# Tuning a nanobody against ferrous ion uptake protein A

The target is ferrous ion uptake protein A, a small protein from bacteria of the Terrabacteria group.

Target sequence: MTLDQTKPGQTFLIRSIDDPAARLAAIRFGIAEGSRASCQTVLPGGPVVVRKGKQEMALGRSLAHRITVELVEG

Starting nanobody: QVQLQESGGGLVQPGGSLRLSCAASGFTWSDSSYSWVRQAPGEGREWVSFIEGTPKSPYYADSVKGRFTIARDNVKNTLYLLMDSLKSDDTAVYYCAKFEEYYGIFFISYWGQGTQVTVSS

The predicted pose of the binder on its target:
Amino acid sequence: MTLDQTKPGQTFLIRSIDDPAARLAAIRFGIAEGSRASCQTVLPGGPVVVRKGKQEMALGRSLAHRITVELVEG
Amino acid sequence: QVQLQESGGGLVQPGGSLRLSCAASGFTWSDSSYSWVRQAPGEGREWVSFIEGTPKSPYYADSVKGRFTIARDNVKNTLYLLMDSLKSDDTAVYYCAKFEEYYGIFFISYWGQGTQVTVSS
């Protein structure tokens, strides 16, 4: 499934980031392929807010659609 | 020096209204994206709204959609949150946040101090 399909409270593994520039940029903020993160807030039509540890960031909806995730149990 | 200062919080009865303000100084106001984020005691942060620097419609969490309005005034360098039909679940400290964007990733560059909103009878 893609990141833009997640709901608040779901935890997931990031399987792929299909945007090379965004993939490199995400590493700077602690988000890489293989990282575990959670959906904090979904703003309908807008960005998806993810949390990794204590850090939160918003991923634009176009980018979130290019990120493949696998839901995991807490 | 970059500063964000929230104001306009207070005690209000259920069904009431408040307008929160966030005054910004020390940076170029109109190019940035902004959000209102709230946190109730013992709970995680919830991003209730988001507004971009481009001419796009703002976005709202489902918990506040139809009741809250985010707006910005580029003349006064001020961000607003107009809150109507307030409920006890809206009780929280409200922060404004300024974002920087990098390849579709928005991260918070500055937080304000927060303003308390309490909804009780």

Numbering runs sequentially along each chain, with no antibody scheme. The target's site joins a helical face, including A25, R28 and F29, to strands and loops spanning Q40–V49 and E56–G60. The nanobody's CDR3 loop covers the helix and adjoining strand, CDR2 meets target L43–P47, and framework residues R45 and W47 engage target E56.

All structures and binding effects here are model predictions, and experiments might show otherwise. Each step makes substitutions in the incumbent, the best nanobody so far.

## Step 1: Y102E, F107W, I108V

Q: In CDR3, Y102 touches target A25 and hydrogen-bonds to R28, F107 rests on target F29, and I108 has no steady partner. Would Y102E, F107W and I108V disrupt binding?

A: No, predicted binding improves, and this becomes the incumbent. W107 covers target R28 as well as F29, which binder I105 now also reaches, while E102 only grazes target A25. The larger ring and an acid near arginine plausibly help, though their effects cannot be separated.

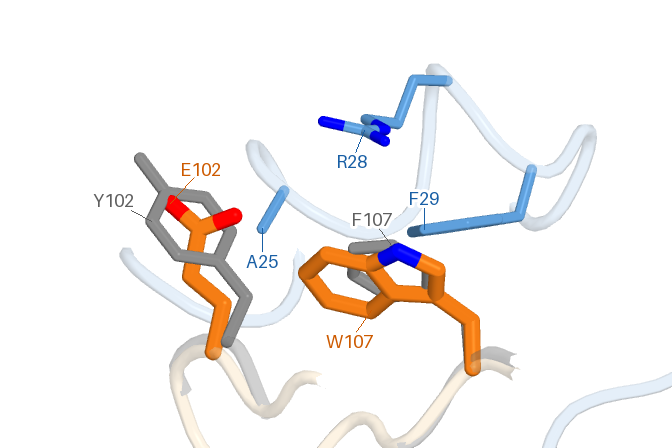
Y102E and F107W beside target A25, R28 and F29, with old side chains gray, new ones orange and target residues blue. In every panel, a dashed line is a polar contact in that particular model; only those that persist from model to model count as bonds in the text.

## Step 2: G53A, F99L, Y103E

Q: Binder Y103 lies against target A21 and A22, while G53 and F99 make no lasting contact. How would you describe the impact of G53A, F99L and Y103E?

A: Positive, the predictions suggest, and all three carry forward. E103 touches target A21, A22 and A25, despite the like charge of D19 nearby. A53 and L99 stay off the target, but binder I105 regains target M57 and binder R45 again rests against target E56, so the overall fit may be closer.

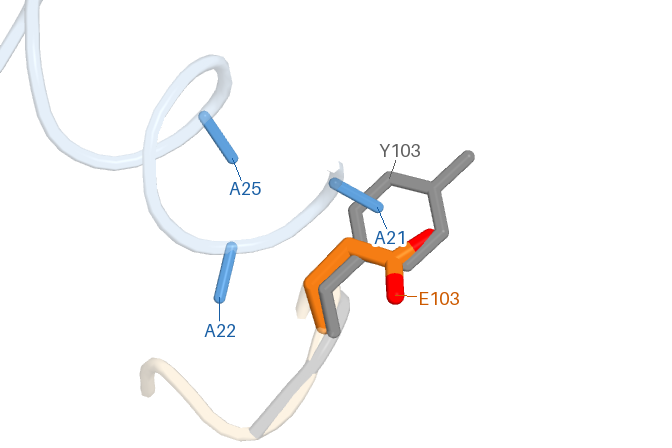
Y103E beside target A21, A22 and A25.

## Step 3: W29F, K56G

Q: Neither W29 in CDR1 nor K56 in CDR2 steadily touches the target. Are W29F and K56G harmful or helpful to the complex?

A: Helpful, as modelled, giving a new incumbent. Neither replacement reaches the target, and binder Y59 merely trades target P47 for L43. The contacts leave the gain unexplained.

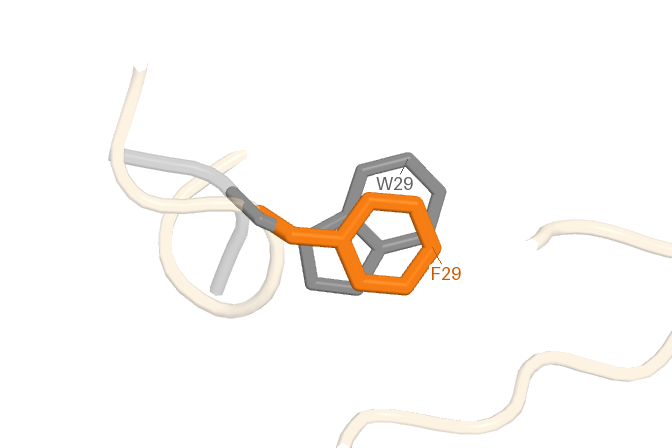
W29F, with no target residue close enough to draw.

## Step 4: F50Y, Y59N

Q: In CDR2, F50 sits on target L43 and P47, and Y59 on target L43, G45 and G46. Is the F50Y, Y59N variant a stronger binder than the incumbent?

A: No, it is predicted to be weaker and is dropped. Y50 keeps only target P47. N59 hydrogen-bonds to the backbone of target P44 and G45 and touches G46, but also leaves L43. Polar bonds may be poor compensation for lost hydrophobic cover.

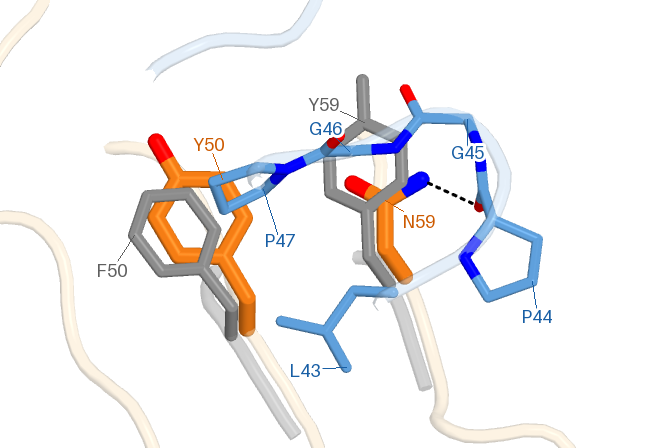
Y59N and F50Y along target L43–P47.

## Step 5: D31E, T54Y

Q: D31 in CDR1 and T54 in CDR2 lack steady target partners. Do D31E and T54Y make the association less stable?

A: No, computed stability is about the same, and the incumbent stays. Neither the longer acid nor the new ring finds the target.

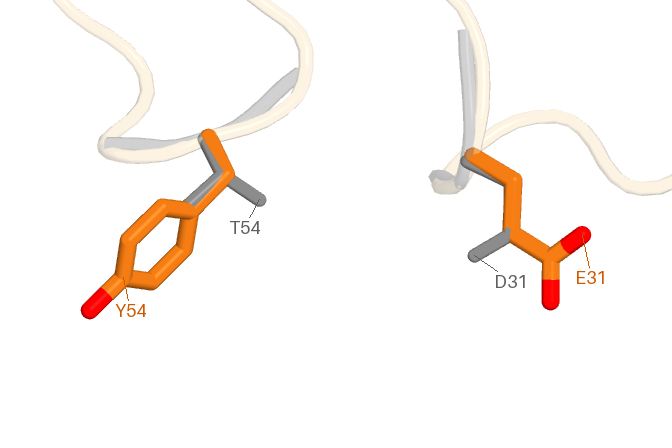
D31E and T54Y, with no target residue nearby.

## Step 6: Y34F, S57T, E100D

Q: Y34, S57 and E100, one in each CDR, make no lasting target contact. Would Y34F, S57T and E100D disrupt binding?

A: No, predicted binding looks undisturbed, and the incumbent holds. These conservative replacements stay out of contact, and binder Y59 picks up target P47 without evident benefit.

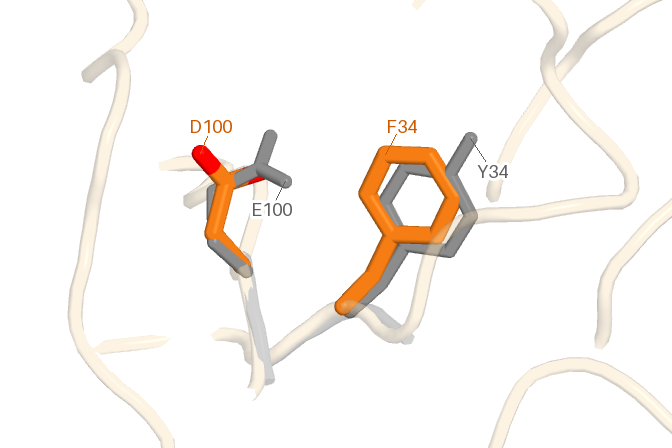
Y34F and E100D, with no target residue in range.

## Step 7: F50L, E102Q, F106P

Q: Binder F50 touches target L43 and P47. E102 now rests on target A25 and forms a salt bridge with R28, while F106 lies on target A58, their backbones hydrogen-bonded. What is the impact of F50L, E102Q and F106P?

A: Strongly negative, by prediction, so they are discarded. No reliable pose emerges, leaving the new contacts unknown. Proline has no amide hydrogen and could break the backbone pairing, while glutamine removes a charge and leucine a ring.

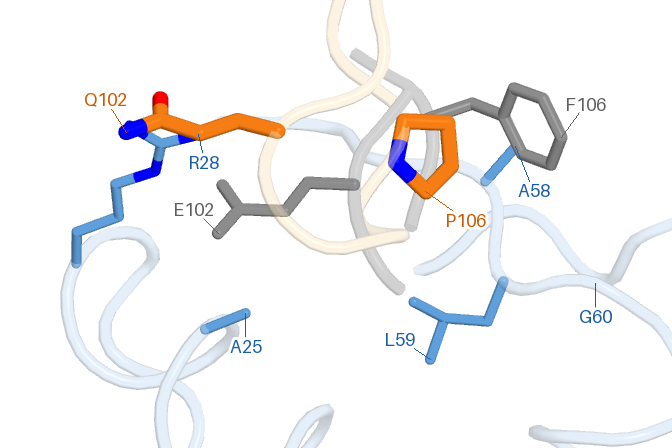
F106P and E102Q laid onto the earlier design's pose, near target A25, R28 and A58–G60.

## Step 8: S30R, D31E, T54Y

Q: S30 and D31 in CDR1, like T54 in CDR2, have no steady hold on the target. Are S30R, D31E and T54Y harmful or helpful?

A: Neither; they are modelled as roughly neutral and are not kept. Even the long arginine finds no target partner.

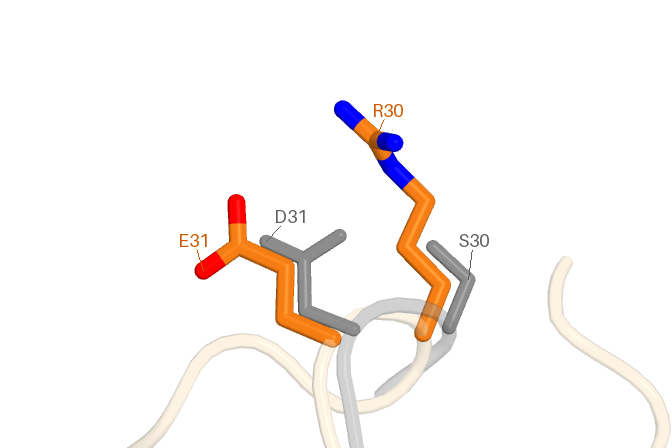
S30R and D31E, with no target residue close by.

## Step 9: E103G, G104E

Q: In CDR3, E103 covers target A21, A22 and A25, and G104 shares a backbone hydrogen bond with target G60. Does the E103G, G104E variant bind more strongly than the incumbent?

A: No, it is expected to bind more weakly and is set aside. G103 loses the helix contacts. E104 keeps the backbone bond, touches and hydrogen-bonds to target L63, and forms a salt bridge with target R66. These additions apparently cannot offset losing the side chain at 103, glycine's flexibility at 104, or both.

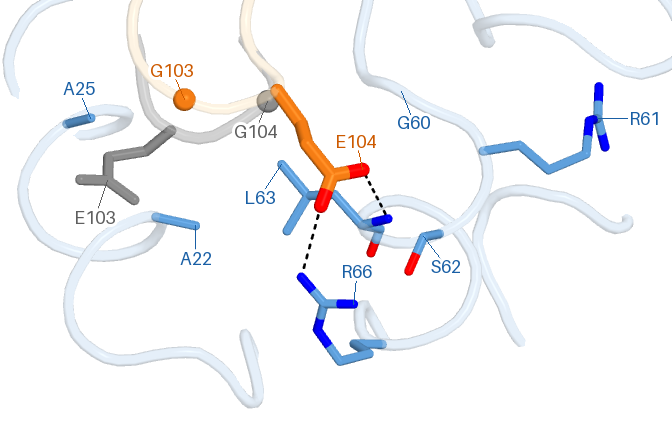
G104E and E103G near target A22, A25, G60, L63 and R66.

## Step 10: Y59L, I105R, W107D

Q: Binder Y59 lies on target L43, G45 and G46; I105 nestles among target A25, A26, F29, M57 and L59; W107 covers target R28 and F29. Do Y59L, I105R and W107D destabilize the association?

A: Yes, predicted stability falls sharply, and the incumbent stays. The variant cannot be placed with confidence. Putting charges against a hydrophobic patch is a likely cause, though losing the tyrosine may contribute.

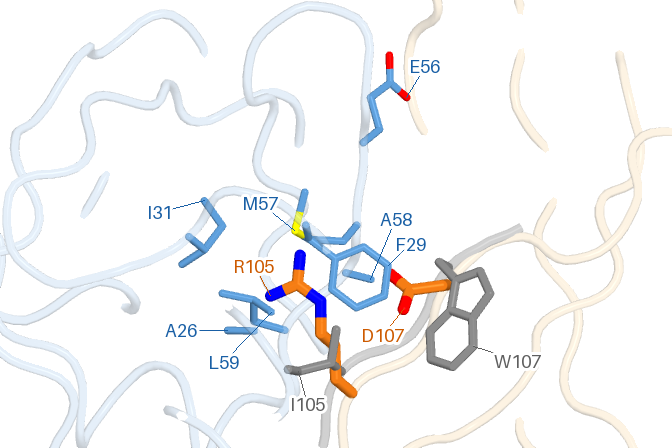
I105R and W107D laid onto the earlier design's pose, near target A26, F29, M57 and L59.

## Step 11: S57T, E100D

Q: S57 in CDR2 and E100 in CDR3 form no persistent target contacts. Would S57T and E100D alone disrupt binding?

A: No, modelled binding is essentially unchanged, and neither is adopted. As in step 6, both remain clear of the target.

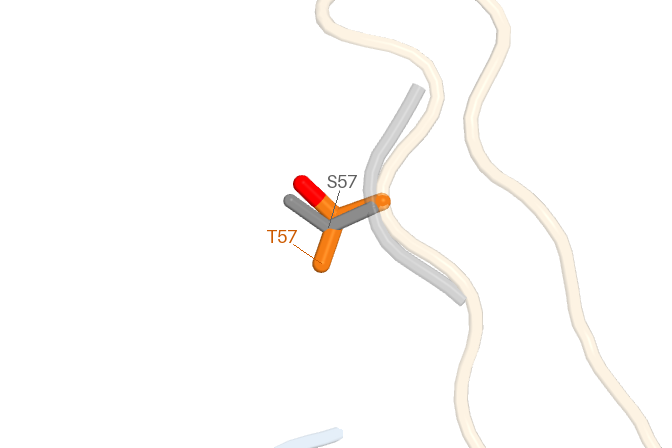
S57T, with no target residue near enough to show.

## Step 12: S30R, T54Y

Q: Binder S30 and T54 lie outside the contact surface. How do S30R and T54Y affect binding?

A: Negligibly, the predictions suggest, so the incumbent remains. Neither gains a target contact, matching step 8.

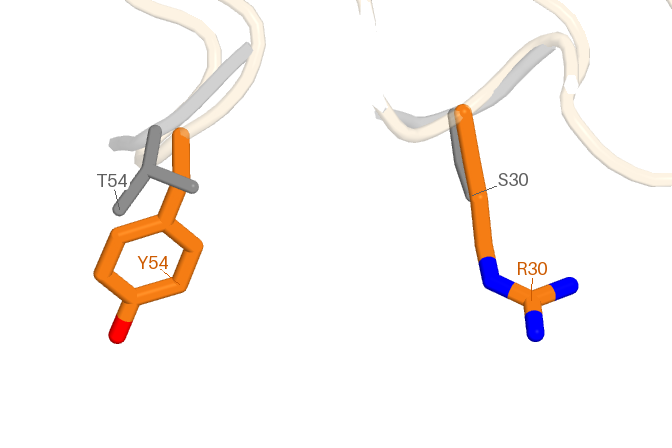
S30R and T54Y, with no target residue in reach.

## Step 13: Y59V, G104V, W107D

Q: Binder Y59 touches target L43, G45 and G46, G104 bonds to target G60, and W107 leans on target R28 and F29. Are Y59V, G104V and W107D harmful or helpful?

A: Very harmful, as computed, and they are rejected. V59 loses target L43, D107 loses target R28, and binder I105 slips off target M57. V104 keeps its backbone bond and presses against target G60. Removing both aromatic rings probably thins the packing, and valine may strain the loop.

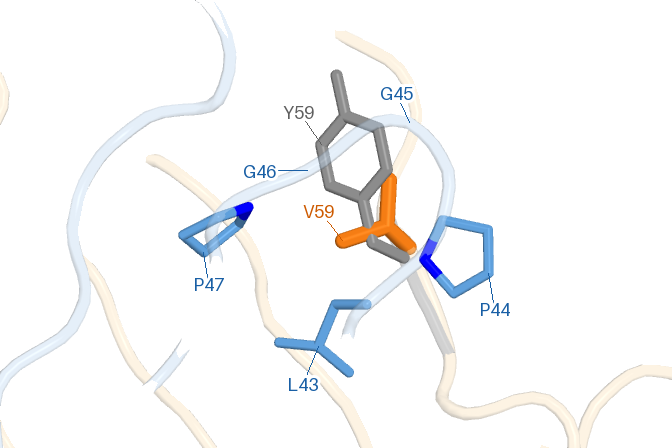
Y59V beside target L43–P47.

## Step 14: S30R, S57T

Q: Binder S30 and S57 have no regular target partners. Is the S30R, S57T variant a stronger binder than the incumbent?

A: No, it is predicted to be equivalent and is not carried forward. Neither new side chain engages the target.

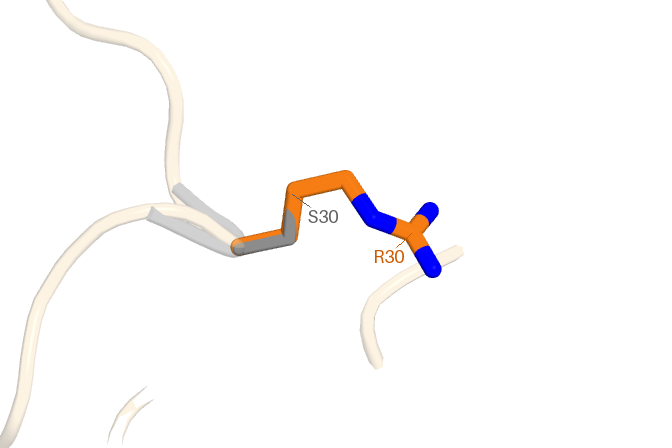
S30R, with no neighboring target residue to draw.

## Step 15: E103L, I105W

Q: Binder E103 spans target A21, A22 and A25, while I105 fills the hollow between target A25, A26, F29, M57 and L59. Do E103L and I105W make the association less stable?

A: Yes, far less stable in the model, so the incumbent holds. W105 reaches target I31 and L63 and hydrogen-bonds to the A22 backbone, yet L103 retains only target A21. Binder positions 102, 103 and 105 all lose target A25, suggesting that the bulky ring may displace the loop.

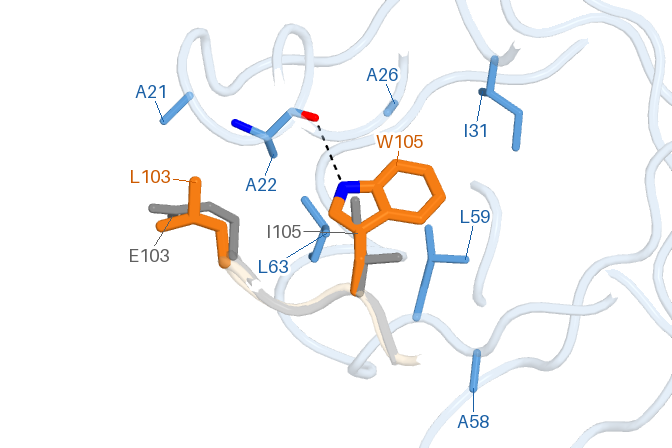
I105W and E103L among target A21, A22, A26, I31, L59 and L63.

## Step 16: E103F, G104L, F106L

Q: Binder E103 meets the target's helical alanines, while G104 and F106 pair with the backbones of target G60 and A58. Would E103F, G104L and F106L disrupt binding?

A: Yes, predicted binding suffers, and they are dropped. The backbone bonds survive and L104 reaches target L63, but binder F103 and E102 lose target A25, and I105 loses target M57. The loop probably sits less snugly.

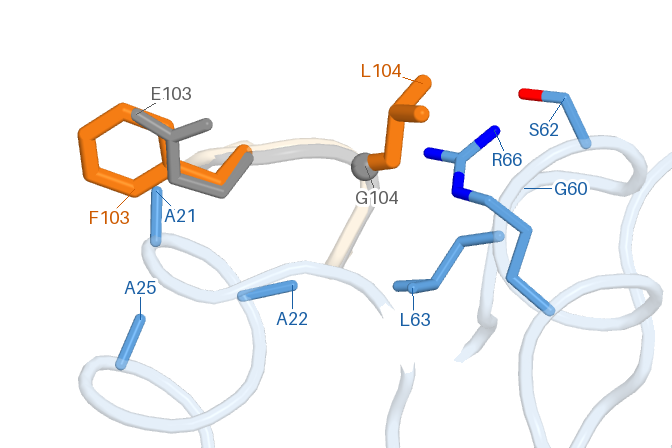
E103F and G104L near target A21, A22, A25, G60 and L63.

## Step 17: S33H, T54Y, P55T

Q: S33 in CDR1 and T54 and P55 in CDR2 make no sustained target contact. How would you describe the impact of S33H, T54Y and P55T?

A: Negligible, going by the predictions, and the incumbent stays. The replacements remain off the target, and binder Y59 loses target L43 at no clear cost, so that contact alone seems not to be decisive.

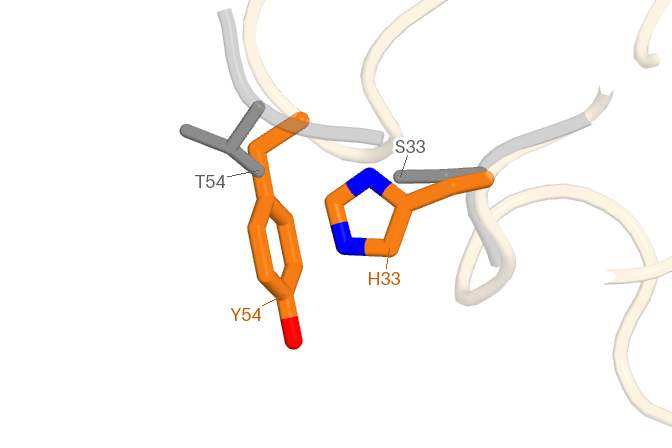
S33H and T54Y, with no target residue alongside.

## Step 18: Y59P, E102L, E103D

Q: Binder Y59 covers target L43, G45 and G46, E102 touches target A25 and pairs with R28, and E103 spans target A21, A22 and A25. Are Y59P, E102L and E103D harmful or helpful?

A: Harmful, as modelled, and none is kept. P59 loses target G45, L102 keeps target A25 but forfeits the salt bridge, and the shorter D103 reaches only target A21. Any of these losses could contribute.

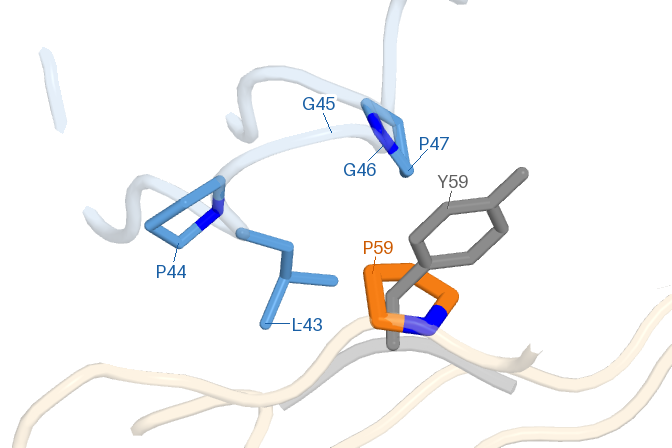
Y59P beside target L43–P47.

## Step 19: E102W, E103V, G104I

Q: Binder E102 pairs with target R28, E103 lies along the target's helical alanines, and G104 bonds to target G60. Is the E102W, E103V, G104I variant a stronger binder than the incumbent?

A: No, it is predicted to be much weaker and is discarded. W102 rests on target A25 and R28, V103 keeps the alanine contacts, and I104 adds packing against target G60 and L63. Contacts remain plentiful, so the missing salt bridge or a branched residue replacing glycine may be responsible.

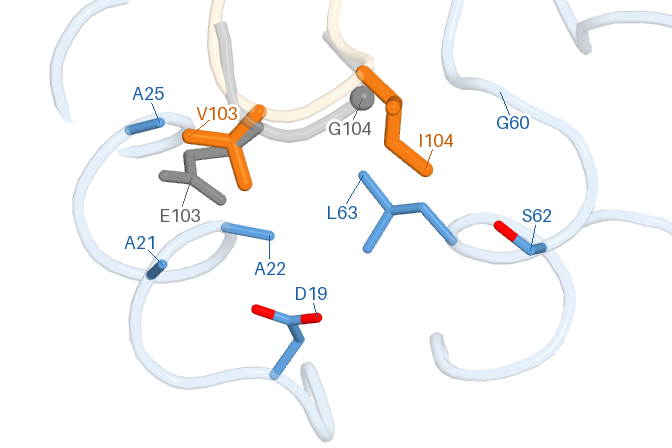
E103V and G104I near target D19, A21, A22, A25, G60 and L63.

## The final design

The best design is the incumbent from step 3, predicted to bind far better than the start. It carries W29F, G53A, K56G, F99L, Y102E, Y103E, F107W and I108V.

Final sequence: QVQLQESGGGLVQPGGSLRLSCAASGFTFSDSSYSWVRQAPGEGREWVSFIEATPGSPYYADSVKGRFTIARDNVKNTLYLLMDSLKSDDTAVYYCAKLEEEEGIFWVSYWGQGTQVTVSS

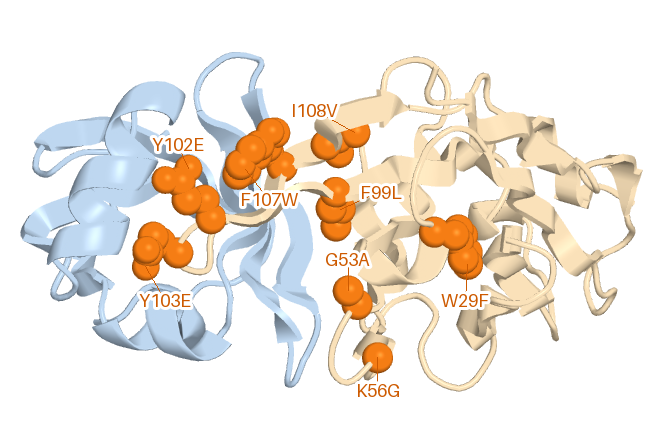
The final complex, with the target pale blue, the binder pale orange and side chains that differ from the start as orange spheres.

## What this target wants

Because substitutions come in groups, preferences at single positions are inferences. In CDR3, the predictions favor a medium-sized hydrophobic residue, I105, between the target's helix and strand, and a large aromatic, W107, over target R28 and F29. They favor glutamate at 102 for target R28, and at 103 for its reach along target A21, A22 and A25. Binder G104 and F106 supply backbone hydrogen bonds to target G60 and A58.

In CDR2, the predictions favor aromatic F50 and Y59 over target L43–P47. Framework R45 and W47, never varied here, hold target Q40, T41 and E56.

The predictions argue against charge or extra bulk at binder position 105, aspartate at 107, proline at 106 and replacing glycine at 104, even when new contacts appear. Substitutions away from the interface are mostly neutral, although W29F with K56G shows that they can still improve predicted binding.